# Mutating a minibinder against a transglutaminase-like domain-containing protein

The target is a transglutaminase-like domain-containing protein.

Target sequence: MPLDLFSKTPLPESLPEKMQITVDELKKSSGKEDCLKKVYGIMTRKYRGYRVKTYTRFFEVFKKDIGCFWGREGFLHCTNMNFVMRTLLVKSGFFSEEDLNLKWTQIWYVSPHQFLQVNVDGKWIDIDIWANTYGVGFGDHASGFKRS

Starting binder: QVSEEELFDVFEAVMSAIISGIIQKEIDENADEKQKEEFRKIVRQSTKNALKIFLRVLRKLRDQ

The predicted pose of the binder on its target:
Amino acid sequence: MPLDLFSKTPLPESLPEKMQITVDELKKSSGKEDCLKKVYGIMTRKYRGYRVKTYTRFFEVFKKDIGCFWGREGFLHCTNMNFVMRTLLVKSGFFSEEDLNLKWTQIWYVSPHQFLQVNVDGKWIDIDIWANTYGVGFGDHASGFKRS
Amino acid sequence: QVSEEELFDVFEAVMSAIISGIIQKEIDENADEKQKEEFRKIVRQSTKNALKIFLRVLRKLRDQ
């Protein structure tokens, strides 16, 4: 079962050292919104969504090792990005699993796509790290980019 | 005439359909029913769109 596909996969009990360092810095955030924006910035700088690689690197959707994810930059599948993001948010101490929802949409009109919703003090904020590569901003998600 | 863009669209439609089929085979019966249904709705929408793209390109090739 791929990570975060049809339920929130349980988070790892321990993290790679370099990832734990990032989590420890996130714990110093001034609040939930500050933490979320820091995580969003880290993720969108580290990772990219690639339309073609979704298909040519399809089998990477079955990867489960968070150390492998954190140890690389560039392409990850949307579900892998959401798993990394949930890990950072929960381990920071500012968010619980109840504050996080996995949501399905479509991208490129034909591709199923997953994004994350994060609760900040009763307000649900859309987070779509993968689609940020294509101009989707904080608080939004991909909504099927039509072709003419 | 079929453009490179249209050929890519067909490739993408076909690959998305195959991948969705493989992923649906991985559905755990004990997984979240809301997540499963949400995913199935998206796959149905995506499959309809994929068929439209495929048929449009096939008609162009037939009419060449």
């Amino acid at each position: 079962m791929p990570l975060d596909l049809f339920s929130k996969t349980p988070l790892p009990e321990s993290l790679p050292e370099k990832m734990q360092i990032t989590v420890d810095e996130l714990k110093k955030s001034s609040g939930k919104e500050d933490c979320l924006k820091k995580v969003y910035g880290i993720m969108t700088r580290k990772y990219r969504g690639y339309r073609v690689k979704t298909y040519t690197r399809f089998f990477e959707v079955f990867k489960k090792d968070i150390g492998c994810f954190w140890g690389r930059e560039g392409f990850l599948h949307c579900t892998n990005m959401n798993f990394v993001m949930r890990t950072l948010l929960v381990k920071s101490g500012f968010f619980s699993e109840e504050d996080l929802n996995l949501k399905w949409t479509q991208i490129w009109y034909v591709s199923p796509h997953q994004f994350l919703q994060v609760n900040v003090d009763g307000k649900w904020i859309d987070i779509d790290i993968w689609a940020n590569t294509y101009g989707v901003g904080f608080g939004d998600h991909a909504s099927g980019f039509k072709r003419s | 005439q079929v453009s490179e863009e249209e050929l890519f669209d067909v490739f993408e439609a076909v690959m998305s359909a195959i991948i969705s089929g493989i992923i649906q085979k991985e559905i755990d019966e004990n997984a979240d029913e809301k997540q499963k249904e949400e995913f199935r709705k998206i796959v149905r929408q995506s499959t309809k769109n994929a068929l439209k793209i495929f048929l449009r390109v096939l008609r162009k090739l037939r009419d060449q």

All structures and binding changes here come from a model's prediction and assessment of each variant's interface, and none is measured.

## Mutant 1: p.Ser16Asp

Q: The starting binder is the first parent. Its Ser16, in helix 1, hydrogen-bonds to target Tyr55 and Ser111 and touches Val110. What does aspartate do here?

A: The modelled interface deteriorates sharply, and the binder has no reliable placement. Partly burying a charge where a neutral hydroxyl sat may be costly.

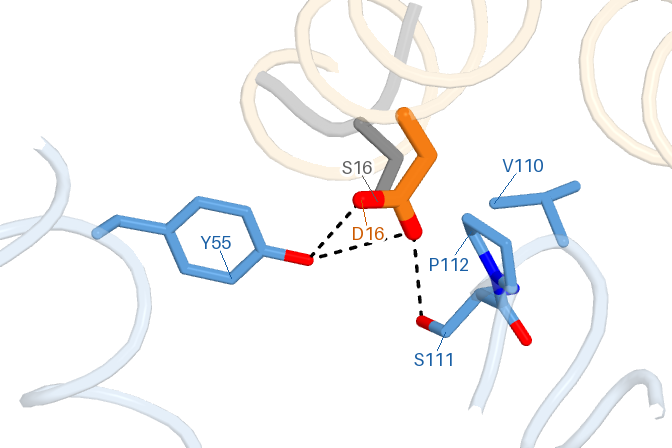
Binder p.Ser16Asp, with the old side chain gray, the new one orange, and target Tyr55, Val110, Ser111 and Pro112 blue. These views use one predicted model apiece and draw its polar contacts as dashes; some don't hold up in repeat predictions, and the text doesn't count them.

## Mutant 2: p.Ser46Val

Q: Binder Ser46, in helix 2, rests against target Val110. How does valine fare in its place?

A: By the model, this mutant is far less likely to bind. No convincing complex emerges, perhaps because a branched side chain needs more room than this spot offers.

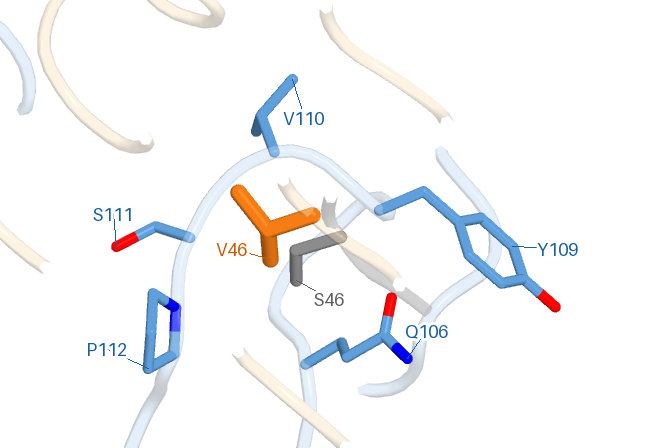
Binder p.Ser46Val beside target Gln106, Tyr109 and Val110.

## Mutant 3: p.Ser16Tyr

Q: Tyrosine, like serine, carries a hydroxyl. What happens when it replaces binder Ser16 against target Tyr55, Val110 and Ser111?

A: Binding becomes much less likely in the model, which cannot settle on an arrangement. The ring probably crowds the site and carries the hydroxyl past serine's partners.

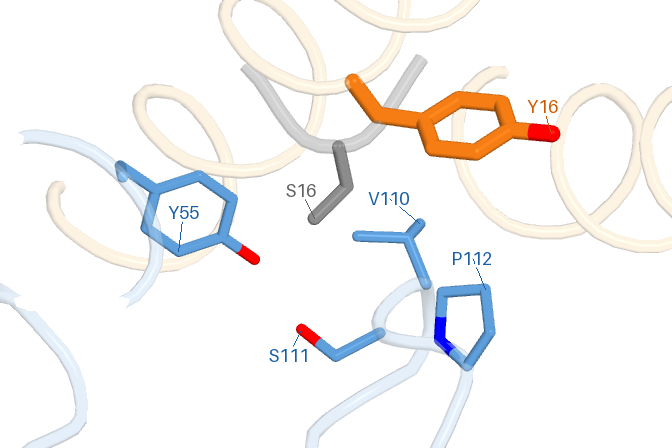
Binder p.Ser16Tyr with target Tyr55, Val110 and Ser111.

## Mutant 4: p.Ile23Asn

Q: Ile23, in the binder's first helix, nestles against target Leu5, Phe6 and Phe58. What follows from a change to asparagine?

A: The modelled interface deteriorates greatly, leaving the docking uncertain. A polar amide is presumably a poor partner for this oily patch.

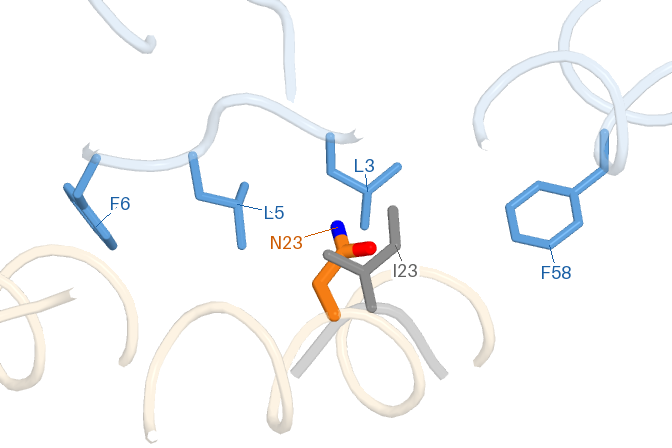
Binder p.Ile23Asn among target Leu5, Phe6 and Phe58.

## Mutant 5: p.Glu12Lys

Q: Binder Glu12, in helix 1, forms salt bridges with target Arg51 and Arg147, hydrogen-bonds to Tyr55, and lies against Tyr55, Trp108 and Val110. What does lysine do?

A: It makes the design far less likely to bind, by the model, with no dependable bound structure. Reversing the charge probably turns attraction to the arginines into repulsion.

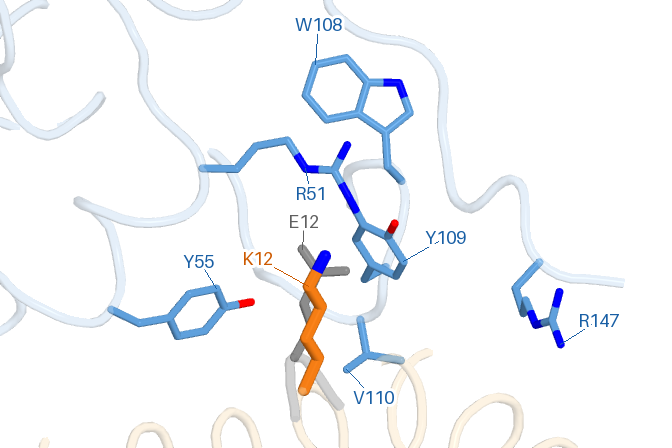
Binder p.Glu12Lys near target Arg51, Tyr55 and Arg147.

## Mutant 6: p.Gln35Phe

Q: Gln35, in the binder's second helix, touches target Phe6 and Leu102 and hydrogen-bonds to Trp104 and the Leu102 backbone. How does phenylalanine compare?

A: The modelled interface deteriorates severely, and the binder's position becomes doubtful. Phenylalanine's ring cannot replace the amide's hydrogen bonds, which may account for the loss.

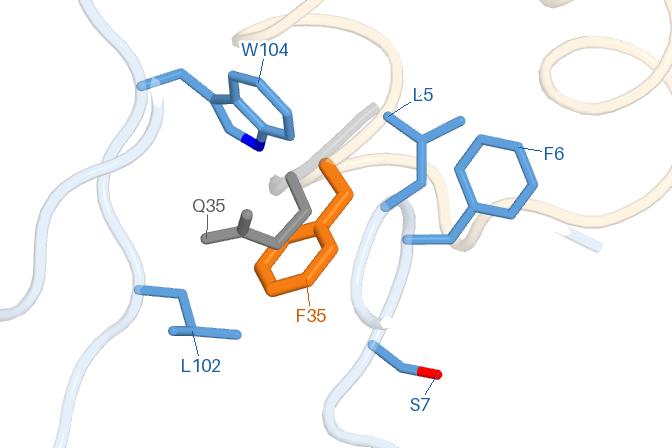
Binder p.Gln35Phe with target Phe6, Leu102 and Trp104.

## Mutant 7: p.Asp32Leu

Q: Asp32, in the loop between the binder's helices, shares a backbone-to-backbone hydrogen bond with target Phe6. What is the effect of leucine?

A: The model finds binding much less likely and offers no trustworthy complex. A backbone contact alone does not explain this. Aspartate often caps the start of a helix, so it may hold this loop in shape.

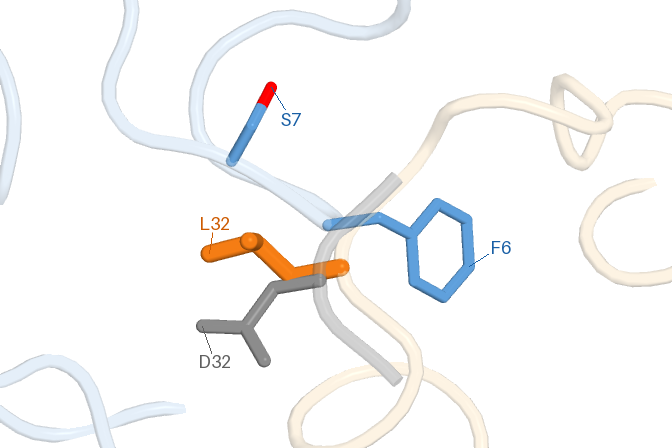
Binder p.Asp32Leu beside target Phe6 and Ser7.

## Mutant 8: p.Ser16Glu

Q: Binder Ser16 hydrogen-bonds to target Tyr55 and Ser111. What if it becomes glutamate?

A: The modelled interface deteriorates steeply, with no clear docking. Alongside the aspartate and tyrosine results, this suggests a site suited to a small, neutral side chain.

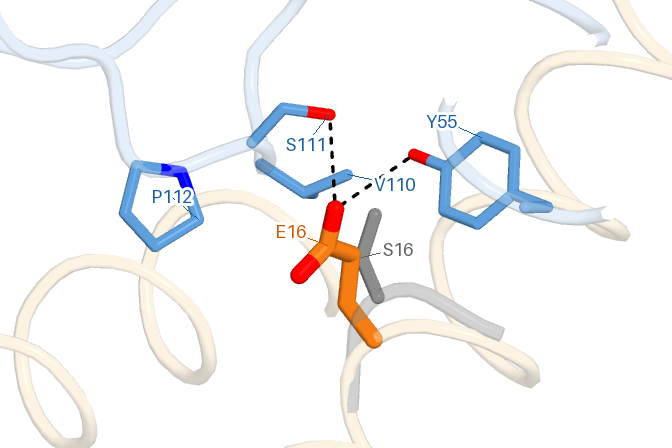
Binder p.Ser16Glu with target Tyr55, Val110 and Ser111.

## Mutant 9: p.Ile42Val

Q: Binder Ile42, in helix 2, lies on target strand residues Trp104, Thr105, Gln106 and Pro112. How does valine, one carbon smaller, fare?

A: The modelled interface improves, and this mutant becomes the parent. Val42 touches the same target residues, so the contacts do not explain the gain. The shorter side chain may let the helix sit more comfortably.

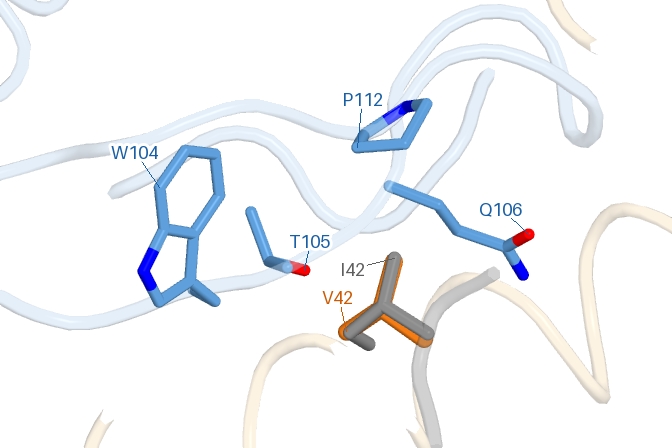
Binder p.Ile42Val against target Trp104, Thr105, Gln106 and Pro112.

## Mutant 10: p.Ile23Arg

Q: In the new parent, binder Ile23 contacts target Leu5, Phe6 and Phe58. What does arginine do there?

A: Binding is far less likely, by the model, and no firm placement results. As with asparagine, the probable cause is a polar group entering a hydrophobic cluster.

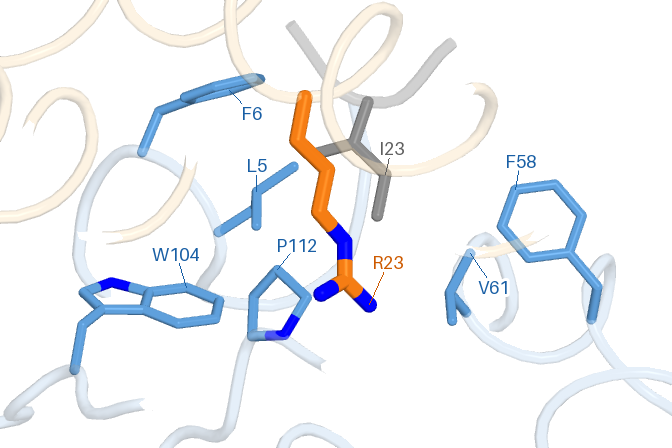
Binder p.Ile23Arg among target Leu5, Phe6, Phe58 and Trp104.

## Mutant 11: p.Asp32Trp

Q: Binder Asp32 meets target Phe6 backbone to backbone. What happens with tryptophan at this loop position?

A: The modelled interface deteriorates greatly, and the complex is left uncertain. Leucine and tryptophan both lack aspartate's short polar side chain, consistent with a role for it in shaping the loop.

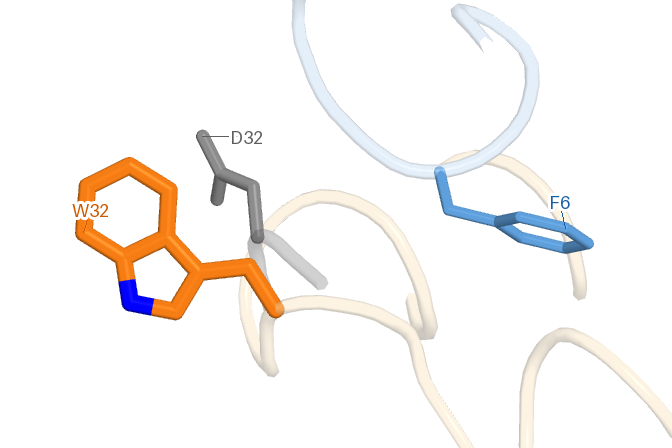
Binder p.Asp32Trp beside target Phe6.

## Mutant 12: p.Val42Glu

Q: Binder Val42 sits against target Trp104, Thr105, Gln106 and Pro112. How does glutamate compare?

A: This mutant is much less likely to bind, according to the model, which cannot place it reliably. A carboxylate would probably shed water here without gaining an opposite charge as a partner.

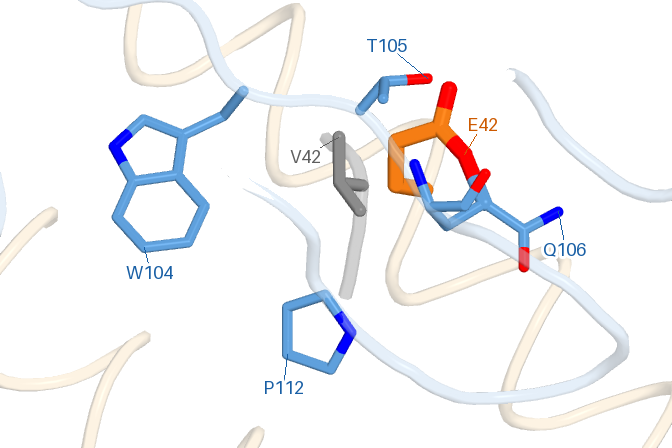
Binder p.Val42Glu against target Trp104, Thr105, Gln106 and Pro112.

## Mutant 13: p.Gln35Ser

Q: Binder Gln35 touches target Phe6 and Leu102 while hydrogen-bonding to Leu102 and Trp104. What comes of substituting serine?

A: The modelled interface deteriorates, though less drastically than with phenylalanine. Ser35 hydrogen-bonds to the backbone of target Phe6 but loses glutamine's contacts. It seems too short to reach the target strand.

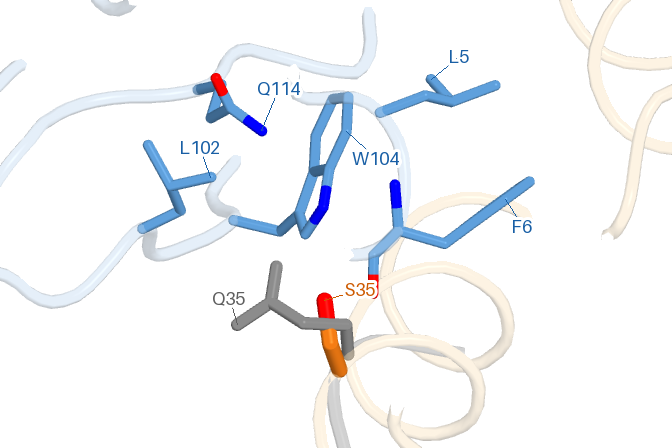
Binder p.Gln35Ser with target Phe6, Leu102 and Trp104.

## Mutant 14: p.Phe39Pro

Q: Phe39, in the binder's second helix, presses against target Phe6, Trp104 and Pro112. What does proline do?

A: By the model, binding becomes far less likely, with no credible bound arrangement. Proline removes the aromatic ring and tends to disrupt helices, and either effect could be responsible.

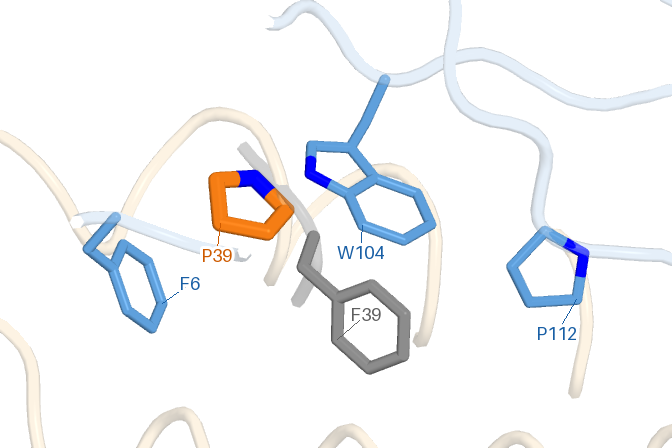
Binder p.Phe39Pro among target Phe6, Trp104 and Pro112.

## Mutant 15: p.Gln35Trp

Q: Binder Gln35 reaches target Phe6, Leu102 and Trp104. How does tryptophan fare in that space?

A: The modelled interface deteriorates sharply. Trp35 touches target Leu5, Phe6, Ser7 and Leu102, but glutamine's hydrogen bonds vanish, and binder Ile23 loses contact with target Phe58. Taken together, the substitutions here suggest that those hydrogen bonds matter more than bulk.

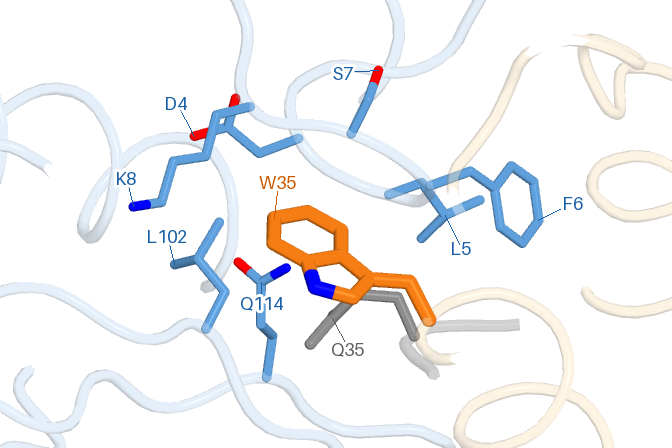
Binder p.Gln35Trp with target Leu5, Phe6, Ser7 and Leu102.

## Mutant 16: p.Glu26Tyr

Q: Glu26, at the end of the binder's first helix, leans on target Phe62. What follows from a change to tyrosine?

A: The design is more likely to bind, by the model, and becomes the parent, now carrying p.Glu26Tyr/p.Ile42Val. Tyr26 keeps the contact with target Phe62 and adds Met1 and Pro2. Elsewhere, binder Ser16 loses a hydrogen bond to the target Val110 backbone, and binder Lys36 leaves target Phe6. Covering more nonpolar surface with a ring plausibly outweighs those losses.

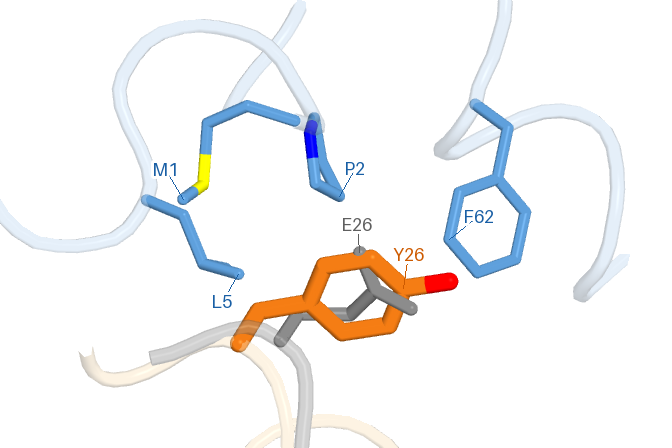
Binder p.Glu26Tyr beside target Met1, Pro2 and Phe62.

## Mutant 17: p.Ser46Val

Q: Binder Ser46 still touches target Val110. What does valine do in a parent that carries Tyr26 and Val42?

A: The modelled interface again deteriorates severely, without a well-defined docking. The apparent preference for a small or polar residue here survives both mutations.

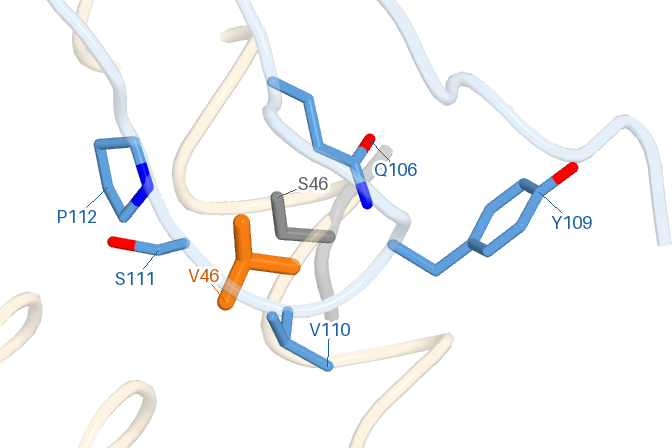
Binder p.Ser46Val near target Gln106, Tyr109 and Val110.

## Mutant 18: p.Ser16Asp

Q: Binder Ser16 retains its hydrogen bonds to target Tyr55 and Ser111 and its contact with Val110. How does aspartate fare in this parent?

A: Binding is much less likely, by the model, although this time the binder is placed. Asp16 keeps serine's contacts, presses on target Tyr55 and Ser111, and adds a hydrogen bond to the Ser111 backbone. Target Gln106 switches its hydrogen bond from binder Asn49 to binder Ser46. These contacts do not explain the drop, but burying a charge may cost more than they repay.

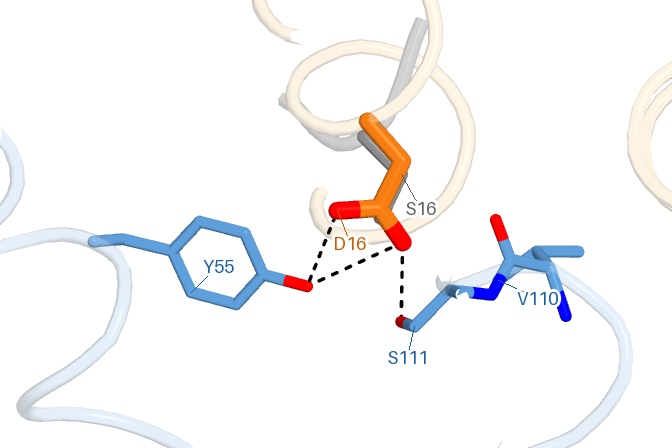
Binder p.Ser16Asp with target Tyr55, Val110 and Ser111.

## Mutant 19: p.Phe8Ile

Q: Phe8, early in the binder's first helix, lies against target Arg51 and Val52. What is the effect of isoleucine?

A: The modelled interface deteriorates greatly. Ile8 only grazes target Arg51, and binder Asp9 loses its salt bridge to target Arg147. Binder Ser16 trades its hydrogen bonds to target Tyr55 and Ser111 for one to the Val110 backbone, while binder Glu12 settles against target Arg51. Phenylalanine's reach and flat face may keep this end of the helix seated.

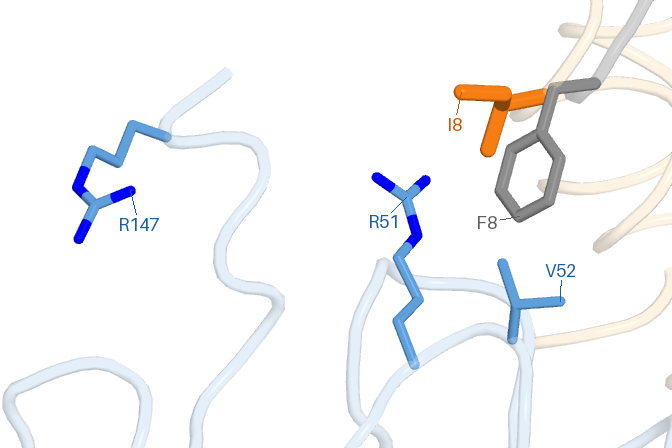
Binder p.Phe8Ile near target Arg51, Val52 and Arg147.

## The resulting design: p.Glu26Tyr/p.Ile42Val

The best design carries these two mutations and is, by the model, far more likely to bind than the starting binder.

Final sequence: QVSEEELFDVFEAVMSAIISGIIQKYIDENADEKQKEEFRKVVRQSTKNALKIFLRVLRKLRDQ

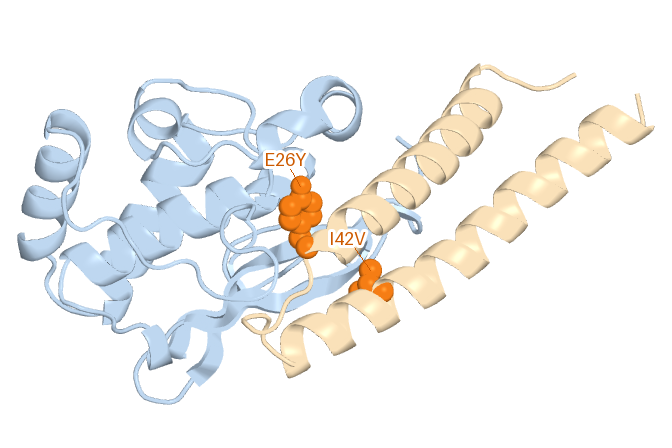
The whole final complex, with the target pale blue, the binder pale orange, and the side chains changed by p.Glu26Tyr/p.Ile42Val as orange spheres.

## What this target wants from a binder

The predictions favor nonpolar contacts along both binder helices. Helix 1 supplies aromatic Phe8 for target Arg51 and Val52, aliphatic Ile23 for target Leu5, Phe6 and Phe58, and the Tyr26 ring for target Met1, Pro2 and Phe62. Helix 2 sets aromatic Phe39 and compact Val42 against target Trp104 and Pro112. Binder Phe11, Met15, Ile19 and Ile22 also cover target Tyr55 or Phe58, though no mutant tests them.

Among the binder's polar positions, the predictions favor acidic Glu12 facing target Arg51, small neutral serines at 16 and 46 beside target Val110, Asp32 in the loop, and Gln35, whose amide reaches target Leu102 and Trp104.

They disfavor charge or bulk at binder position 16, valine at 46, polar residues at 23, a negative charge at 42 and a positive one at 12. They also count against isoleucine at 8, large hydrophobic residues at 32, aromatic rings or serine at 35, and proline at 39.